# Changes to a minibinder against ribosomal protein L17

The target was 50S ribosomal protein L17 from Mycoplasma suis.

Target sequence: MSYQPRRPLDSARKRMVTRQQCSDLISYGQITTRLSFARTTQRYFEKLITLSKTNDLVSKRKAYSIVLRTSKHTRQELVQKLFEELGKKYQNRKGGYTRLLKTPKGFLVQLV

Starting binder sequence: MSVAEQIEILIDDIAFFVEYLKDVLEEEEEEEEKYSEEERKELKAEDIYRIKTSGEDLIDEIKLIIKAA

In silico complex, binder last:
């Protein structure tokens, strides 16, 4: 029997940070963070934008399971913004929805 | 959104919060080796903030379910 349980890629504490950073990207358009979180957040955000392109109930339910509130927007507002604004904005782009810039204070991830 | 969908979202959020709390307990024991005392104080403060805000959000979700029923 060759089954081996796999560990989660990230702890729930790390996933909380990633979920919040993706939510901040939707809400504010950019974040500044450490490189490891920046790359993880970029990968997760790519999946989130891809999800938003198929504007159906399954996709919206999945987005609700990921998105958190920010100081500016409720969870519902951010899911709505994701599907109605960002999904449409990036409909014809196949990947590369954020850019990563090195700064003296850390790594800036911003919407393209 | 139907009441059933709202309950499913609540279940997902509770499950995630339980995993988060388990990680906080387990990682607190291991953090003495990884981080300075100042860094550990910051992590603890962030944990408390996350517990508070997550708890408030769960309460709000329950209230929405009650109102929709």
């Amino acid at each position: 029997m060759s089954y081996q349980p796999r560990r989660p890629l990230d702890s729930a504490r790390k996933r909380m940070v990633t979920r919040q950073q993706c939510s901040d990207l939707i809400s504010y358009g950019q974040i500044t963070t450490r490189l490891s979180f920046a790359r993880t957040t970029q990968r997760y955000f790519e999946k989130l934008i891809t999800l938003s392109k198929t504007n159906d109930l399954v996709s919206k339910r999945k987005a609700y399971s990921i998105v958190l509130r920010t100081s500016k927007h409720t969870r519902q507002e951010l899911v709505q913004k994701l599907f109605e604004e960002l999904g449409k904005k990036y409909q014809n782009r196949k990947g590369g929805y954020t850019r990563l810039l090195k700064t003296p204070k850390g790594f800036l991830v911003q919407l393209v | 959104m139907s009441v059933a969908e709202q309950i499913e979202i609540l279940i997902d959020d509770i499950a995630f919060f339980v995993e988060y709390l388990k990680d906080v307990l387990e990682e607190e024991e291991e953090e003495e080796e990884k981080y300075s005392e100042e860094e550990r104080k910051e992590l603890k403060a962030e944990d408390i903030y996350r517990i508070k805000t997550s708890g408030e959000d769960l309460i709000d979700e329950i209230k929405l379910i009650i109102k929709a029923a």

All structures and effects on binding were computed predictions, not measurements.

## Candidate 1

With D12->P + E61->K, the binder's predicted affinity fell below that of the starting design, which was kept. Binder E61 had formed a salt bridge with target R75, whereas lysine put a like charge beside it. Binder D12 had only grazed the target, but proline may have distorted the first helix, and binder M1 and I9 lost their packing on target Y64.

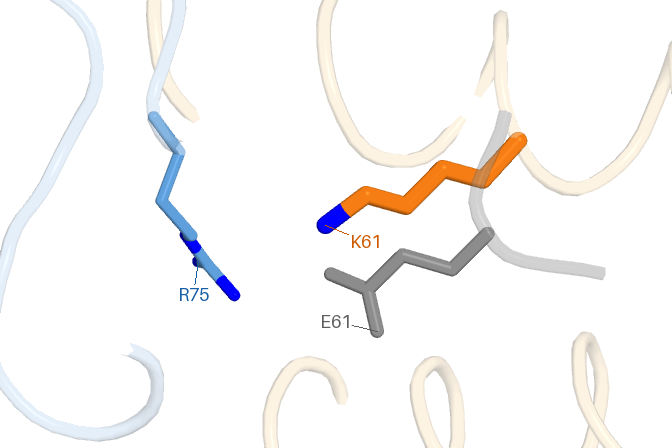
Binder E61->K beside target R75, with the old side chain gray, the new one orange and target residues blue. Each close-up shows one of several predicted models, with close polar atoms joined by dashes; the text follows the consensus of the predictions, so the two can differ.

## Candidate 2

With D13->E + D47->Y in place, the target was predicted to be engaged far worse than by the starting design. The binder's aspartates had paired with target R75 and R13, respectively. The variant could not be placed reliably, so its contacts were unknown. Tyrosine removed a charge, while glutamate kept one but may have been too long.

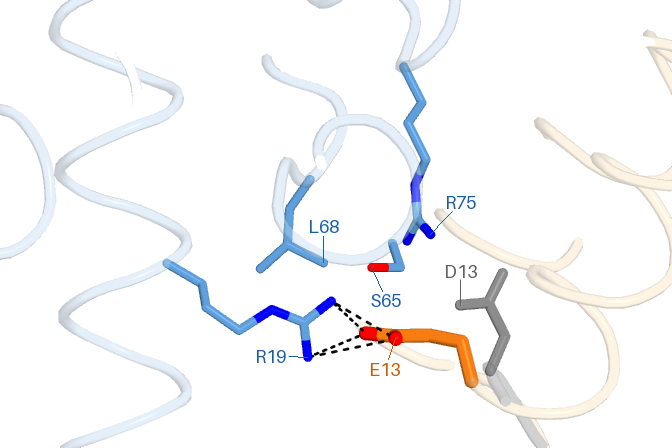
Binder D13->E with target R19, S65, L68 and R75.

## Candidate 3

The E8->N + R50->M variant was expected to bind far worse, and its position on the target was uncertain. Binder E8 had formed a salt bridge with target R61, which neutral asparagine could not reproduce. Binder R50 had packed against target M16 and Q20 and hydrogen-bonded to the latter, a bond methionine was poorly suited to make.

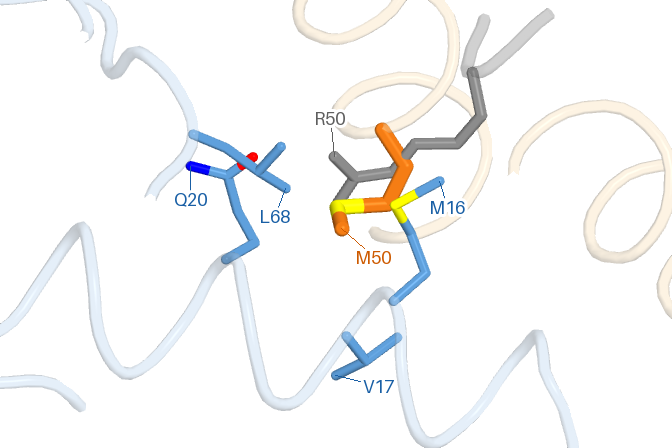
Binder R50->M with target M16, V17, Q20 and L68.

## Candidate 4

The predicted binding outcome for D13->Y + D23->Q was a large loss. Binder D13 had paired with target R75, and binder D23 had rested on target A12, hydrogen-bonding to its backbone. Both replacements were larger and uncharged. Crowding was a possible cause, but no dependable complex emerged to show it.

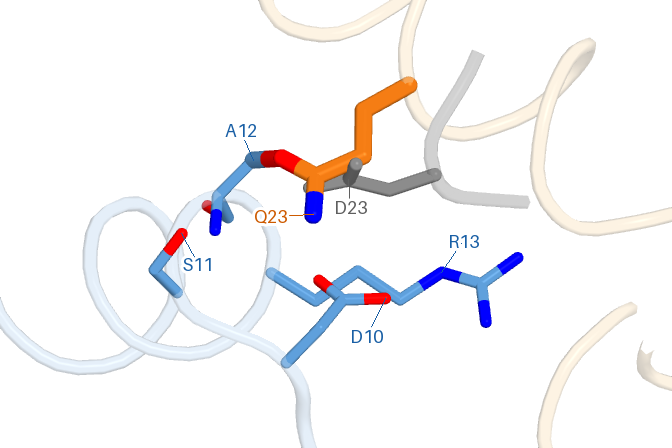
Binder D23->Q with target D10, S11, A12 and R13.

## Candidate 5

Relative to the starting design, D13->Y + E19->Y made a much poorer predicted binder, with no clear binding arrangement. Binder E19 had only brushed target A12 and R15. Suspicion therefore fell more on position 13, where a bulky ring again replaced the acid facing target R75, though neither change was tested alone.

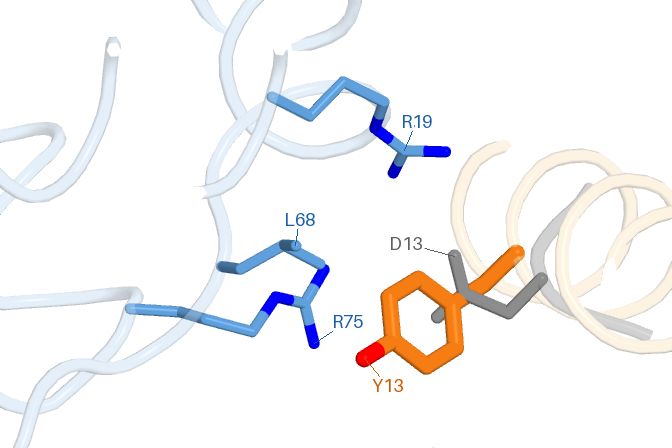
Binder D13->Y with target R19, L68 and R75.

## Candidate 6

With E8->D + D23->S, predicted affinity increased, and this candidate became the best design so far. The shorter acid at binder position 8 kept the salt bridge with target R61, and neighboring I9 gained packing on that arginine. Binder S23 still rested on target A12, while its hydrogen bond moved from the backbone of A12 to that of R13. Shorter side chains may have let the first helix settle better.

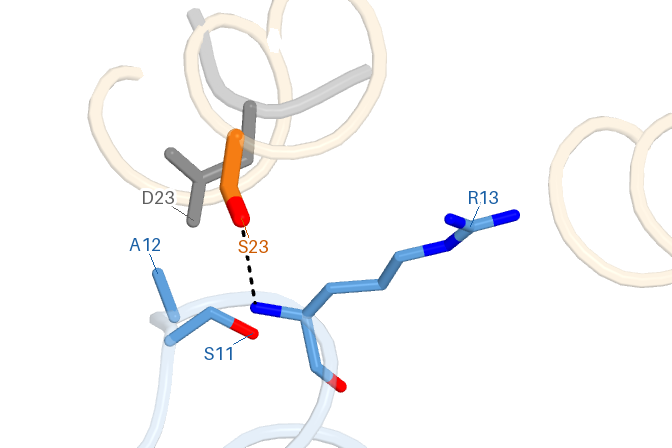
Binder D23->S with target S11, A12 and R13.

## Candidate 7

With E46->R + R50->Y + T53->L in place, the target was predicted to be engaged better than by the best design so far, and all three changes were carried forward. Binder R50 had by then been only skimming target M16, V17 and Q20, whereas the tyrosine ring packed against all three. Binder R46 gave up the glutamate's salt bridge with target R34 and approached the like-charged target R13, but it also packed on target V17.

Binder L53 lightly touched target Q20 and the R69 to S71 loop, where threonine had made no lasting contact. Along that loop, binder Y49 gained a hydrogen bond to S71, and binder E56 took over the R69 salt bridge from D57, which bonded to the R69 backbone instead. The added packing plausibly outweighed the unfavorable charge.

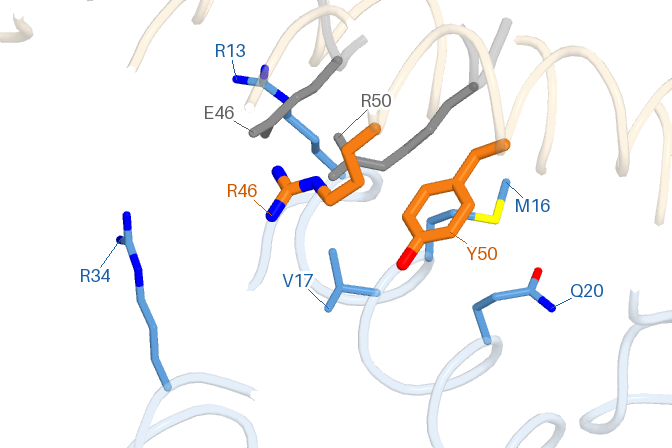
Binder R50->Y + E46->R with target R13, M16, V17, Q20 and R34.

## Candidate 8

The I9->Q + L53->T variant was expected to bind worse and was set aside. Binder Q9 still packed on target Y64, though with a more polar side chain. Binder T53 packed on target R69, but binder Y49 lost its hydrogen bond to target S71, and binder D57 traded target R75 for R69 as its salt-bridge partner. Leucine may have supported the contacts around it despite touching little itself.

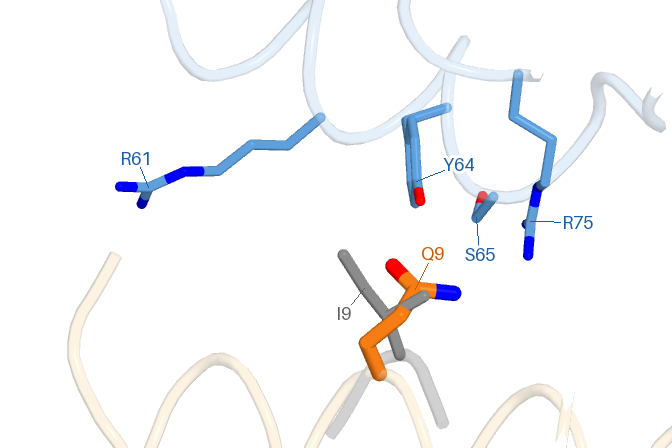
Binder I9->Q with target R61, Y64, S65 and R75.

## Candidate 9

For Y20->N + R46->D + D57->Y, the computed binding outcome against the best design so far was a large loss, with no trustworthy complex. Binder Y20 had covered target A12, R13 and M16, too broad a surface for asparagine. Binder R46 had packed on target V17, and binder D57 had engaged target R69 and R75. Any benefit from placing an acid near target R13 apparently could not offset the other effects.

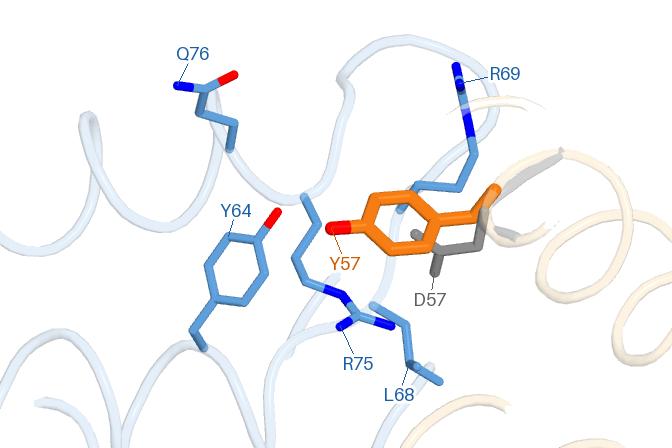
Binder D57->Y, laid onto the earlier design's pose, with target Y64, L68, R69, R75 and Q76.

## Candidate 10

Relative to the best design so far, D13->Y + V24->E made a far weaker predicted binder whose placement was unresolved. Binder V24 had packed against target R13, and glutamate replaced that compact nonpolar surface with a charge. Tyrosine at binder position 13 had now accompanied a large drop with three different partners, suggesting a poor fit beside target R75.

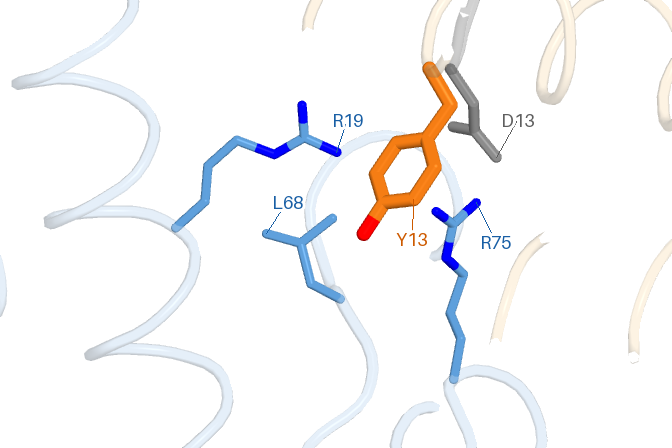
Binder D13->Y, overlaid on the earlier design's pose, with target R19, L68 and R75.

## Candidate 11

With E28->D + E56->V, predicted affinity decreased, and neither change was kept. Binder position 28 made no persistent target contact with either acid. Binder V56 packed on target R69 but could not replace the glutamate's salt bridge, and binder D57 lost its bond to the R69 backbone. The missing charge seemed the likelier cause.

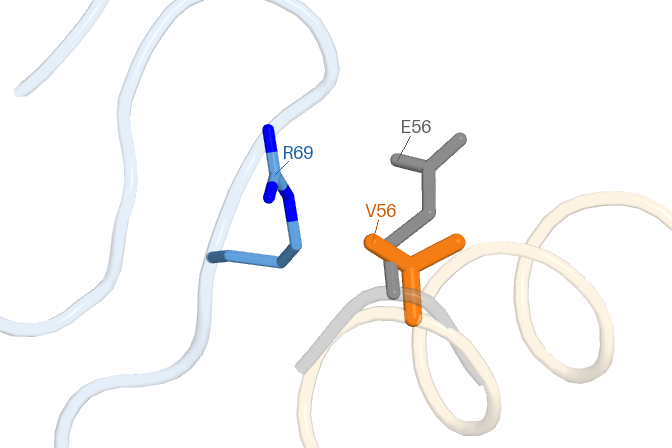
Binder E56->V beside target R69.

## Candidate 12

With I9->M + D47->E in place, modelled binding was far worse than for the best design so far. Binder M9 kept the packing on target Y64 and also reached S65, while binder E47 retained the salt bridge with target R13. Binder R46 lost its packing on target V17, but other packing appeared, so the contacts did not explain so large a drop.

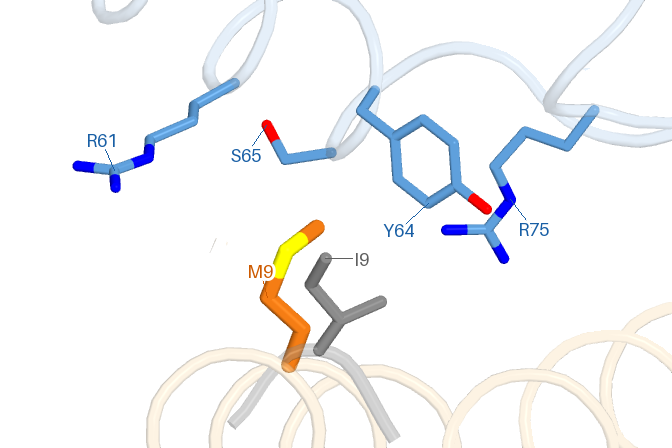
Binder I9->M with target R61, Y64, S65 and R75.

## Candidate 13

The S23->E + L53->T variant was expected to bind far worse. Binder E23 reached further than serine, hydrogen-bonding to target S11 and the backbone of A12 and R13. However, binder E27 lost its own bond to S11 and its packing on R13, suggesting that the new glutamate displaced it. Binder T53 packed on target R69, and its return again coincided with binder Y49 losing target S71.

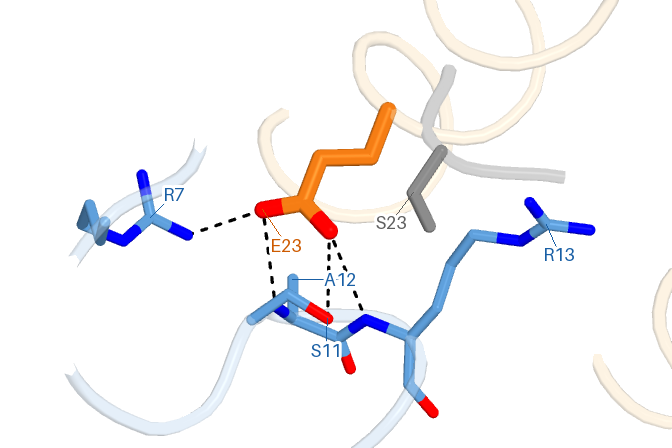
Binder S23->E with target R7, S11, A12 and R13.

## Candidate 14

The predicted binding outcome for I9->Q + I14->P + Y49->F was a large loss, and the variant had no well-defined position on the target. Binder I9 had packed on target Y64, and phenylalanine lacked the hydroxyl through which binder Y49 had bonded to target S71. Binder I14 had made no regular target contact, but a mid-helix proline could have disrupted the fold.

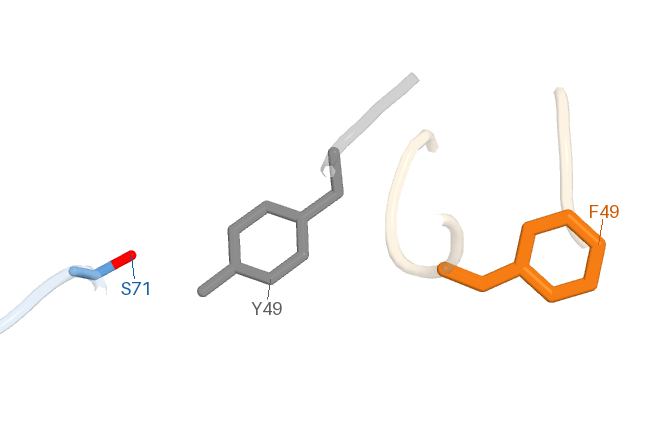
Binder Y49->F, laid onto the earlier design's pose, beside target S71.

## Candidate 15

Relative to the best design so far, D13->S + E31->D made a better predicted binder, and both changes were adopted. Binder S13 replaced the salt bridge to target R75 with a hydrogen bond, while binder D31 kept the salt bridge with target R13. Binder D57 lost its bond to the target R69 backbone, and binder E61 lost contact with target Y64, so the contacts did not readily explain the gain. Alongside the glutamate and tyrosine results, it suggested that small size mattered more than charge at binder position 13.

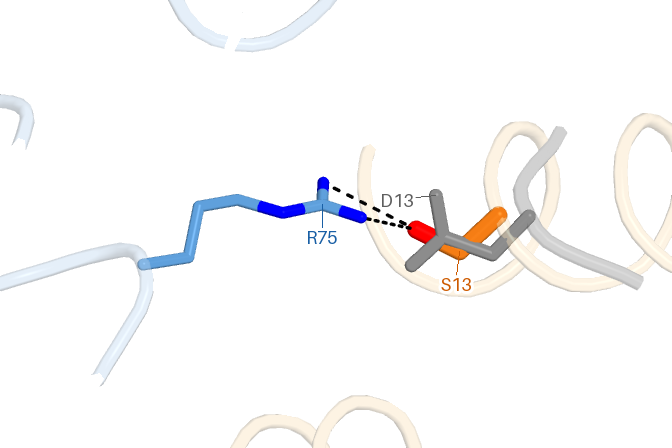
Binder D13->S beside target R75.

## Candidate 16

With D8->L + D12->P, predicted affinity fell sharply and no reliable complex was found, so both changes were dropped. Both binder aspartates had formed salt bridges with target R61, which neither replacement could do. Proline may also have bent the first helix.

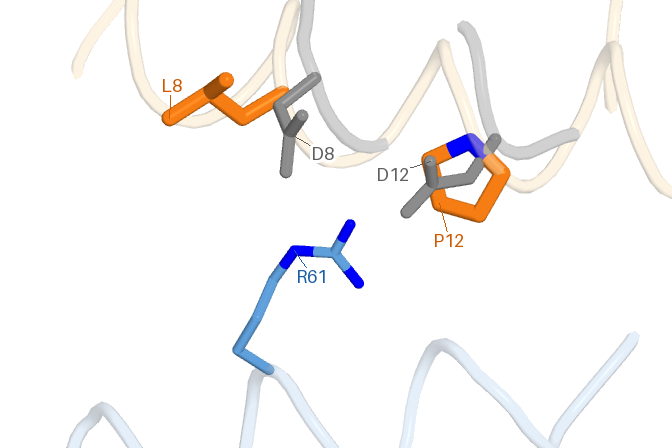
Binder D12->P + D8->L, overlaid on the earlier design's pose, beside target R61.

## The final design and the target's preferences

Candidate 15 was the best overall, with a confidently modelled interface and far better predicted binding than the starting design. It carried E8->D + D13->S + D23->S + E31->D + E46->R + R50->Y + T53->L.

Final binder sequence: MSVAEQIDILIDSIAFFVEYLKSVLEEEEEDEEKYSEEERKELKARDIYYIKLSGEDLIDEIKLIIKAA

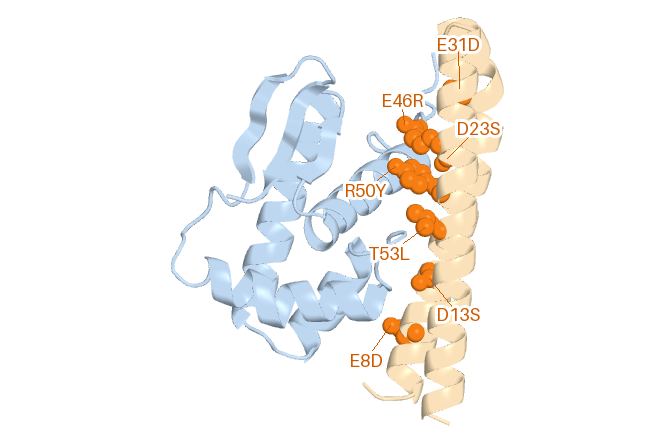
The final complex, with the target pale blue, the binder pale orange and side chains that differ from the start shown as orange spheres.

The predictions favored acids facing the target's arginines: binder D8 and D12 at R61, E19 at R15, E27, D31 and D47 at R13, E56 and D60 at R69, and D57 at R75. They also favored aromatic packing, with binder F16, Y20 and Y50 gathered around target M16. Binder I9 on target Y64 and V24 on target R13 added nonpolar contact, while binder Y49 bonded to target S71, apparently helped by L53. Small, polar serine suited binder positions 13 and 23.

The predictions disfavored long or bulky residues at those serine positions, proline in the first helix, loss of the acid at binder position 8, 47, 56 or 57, and lysine facing target R75. Even conservative lengthening, as in D47->E, appeared in a much poorer candidate. Because changes were always made in groups, each of these preferences remained an inference.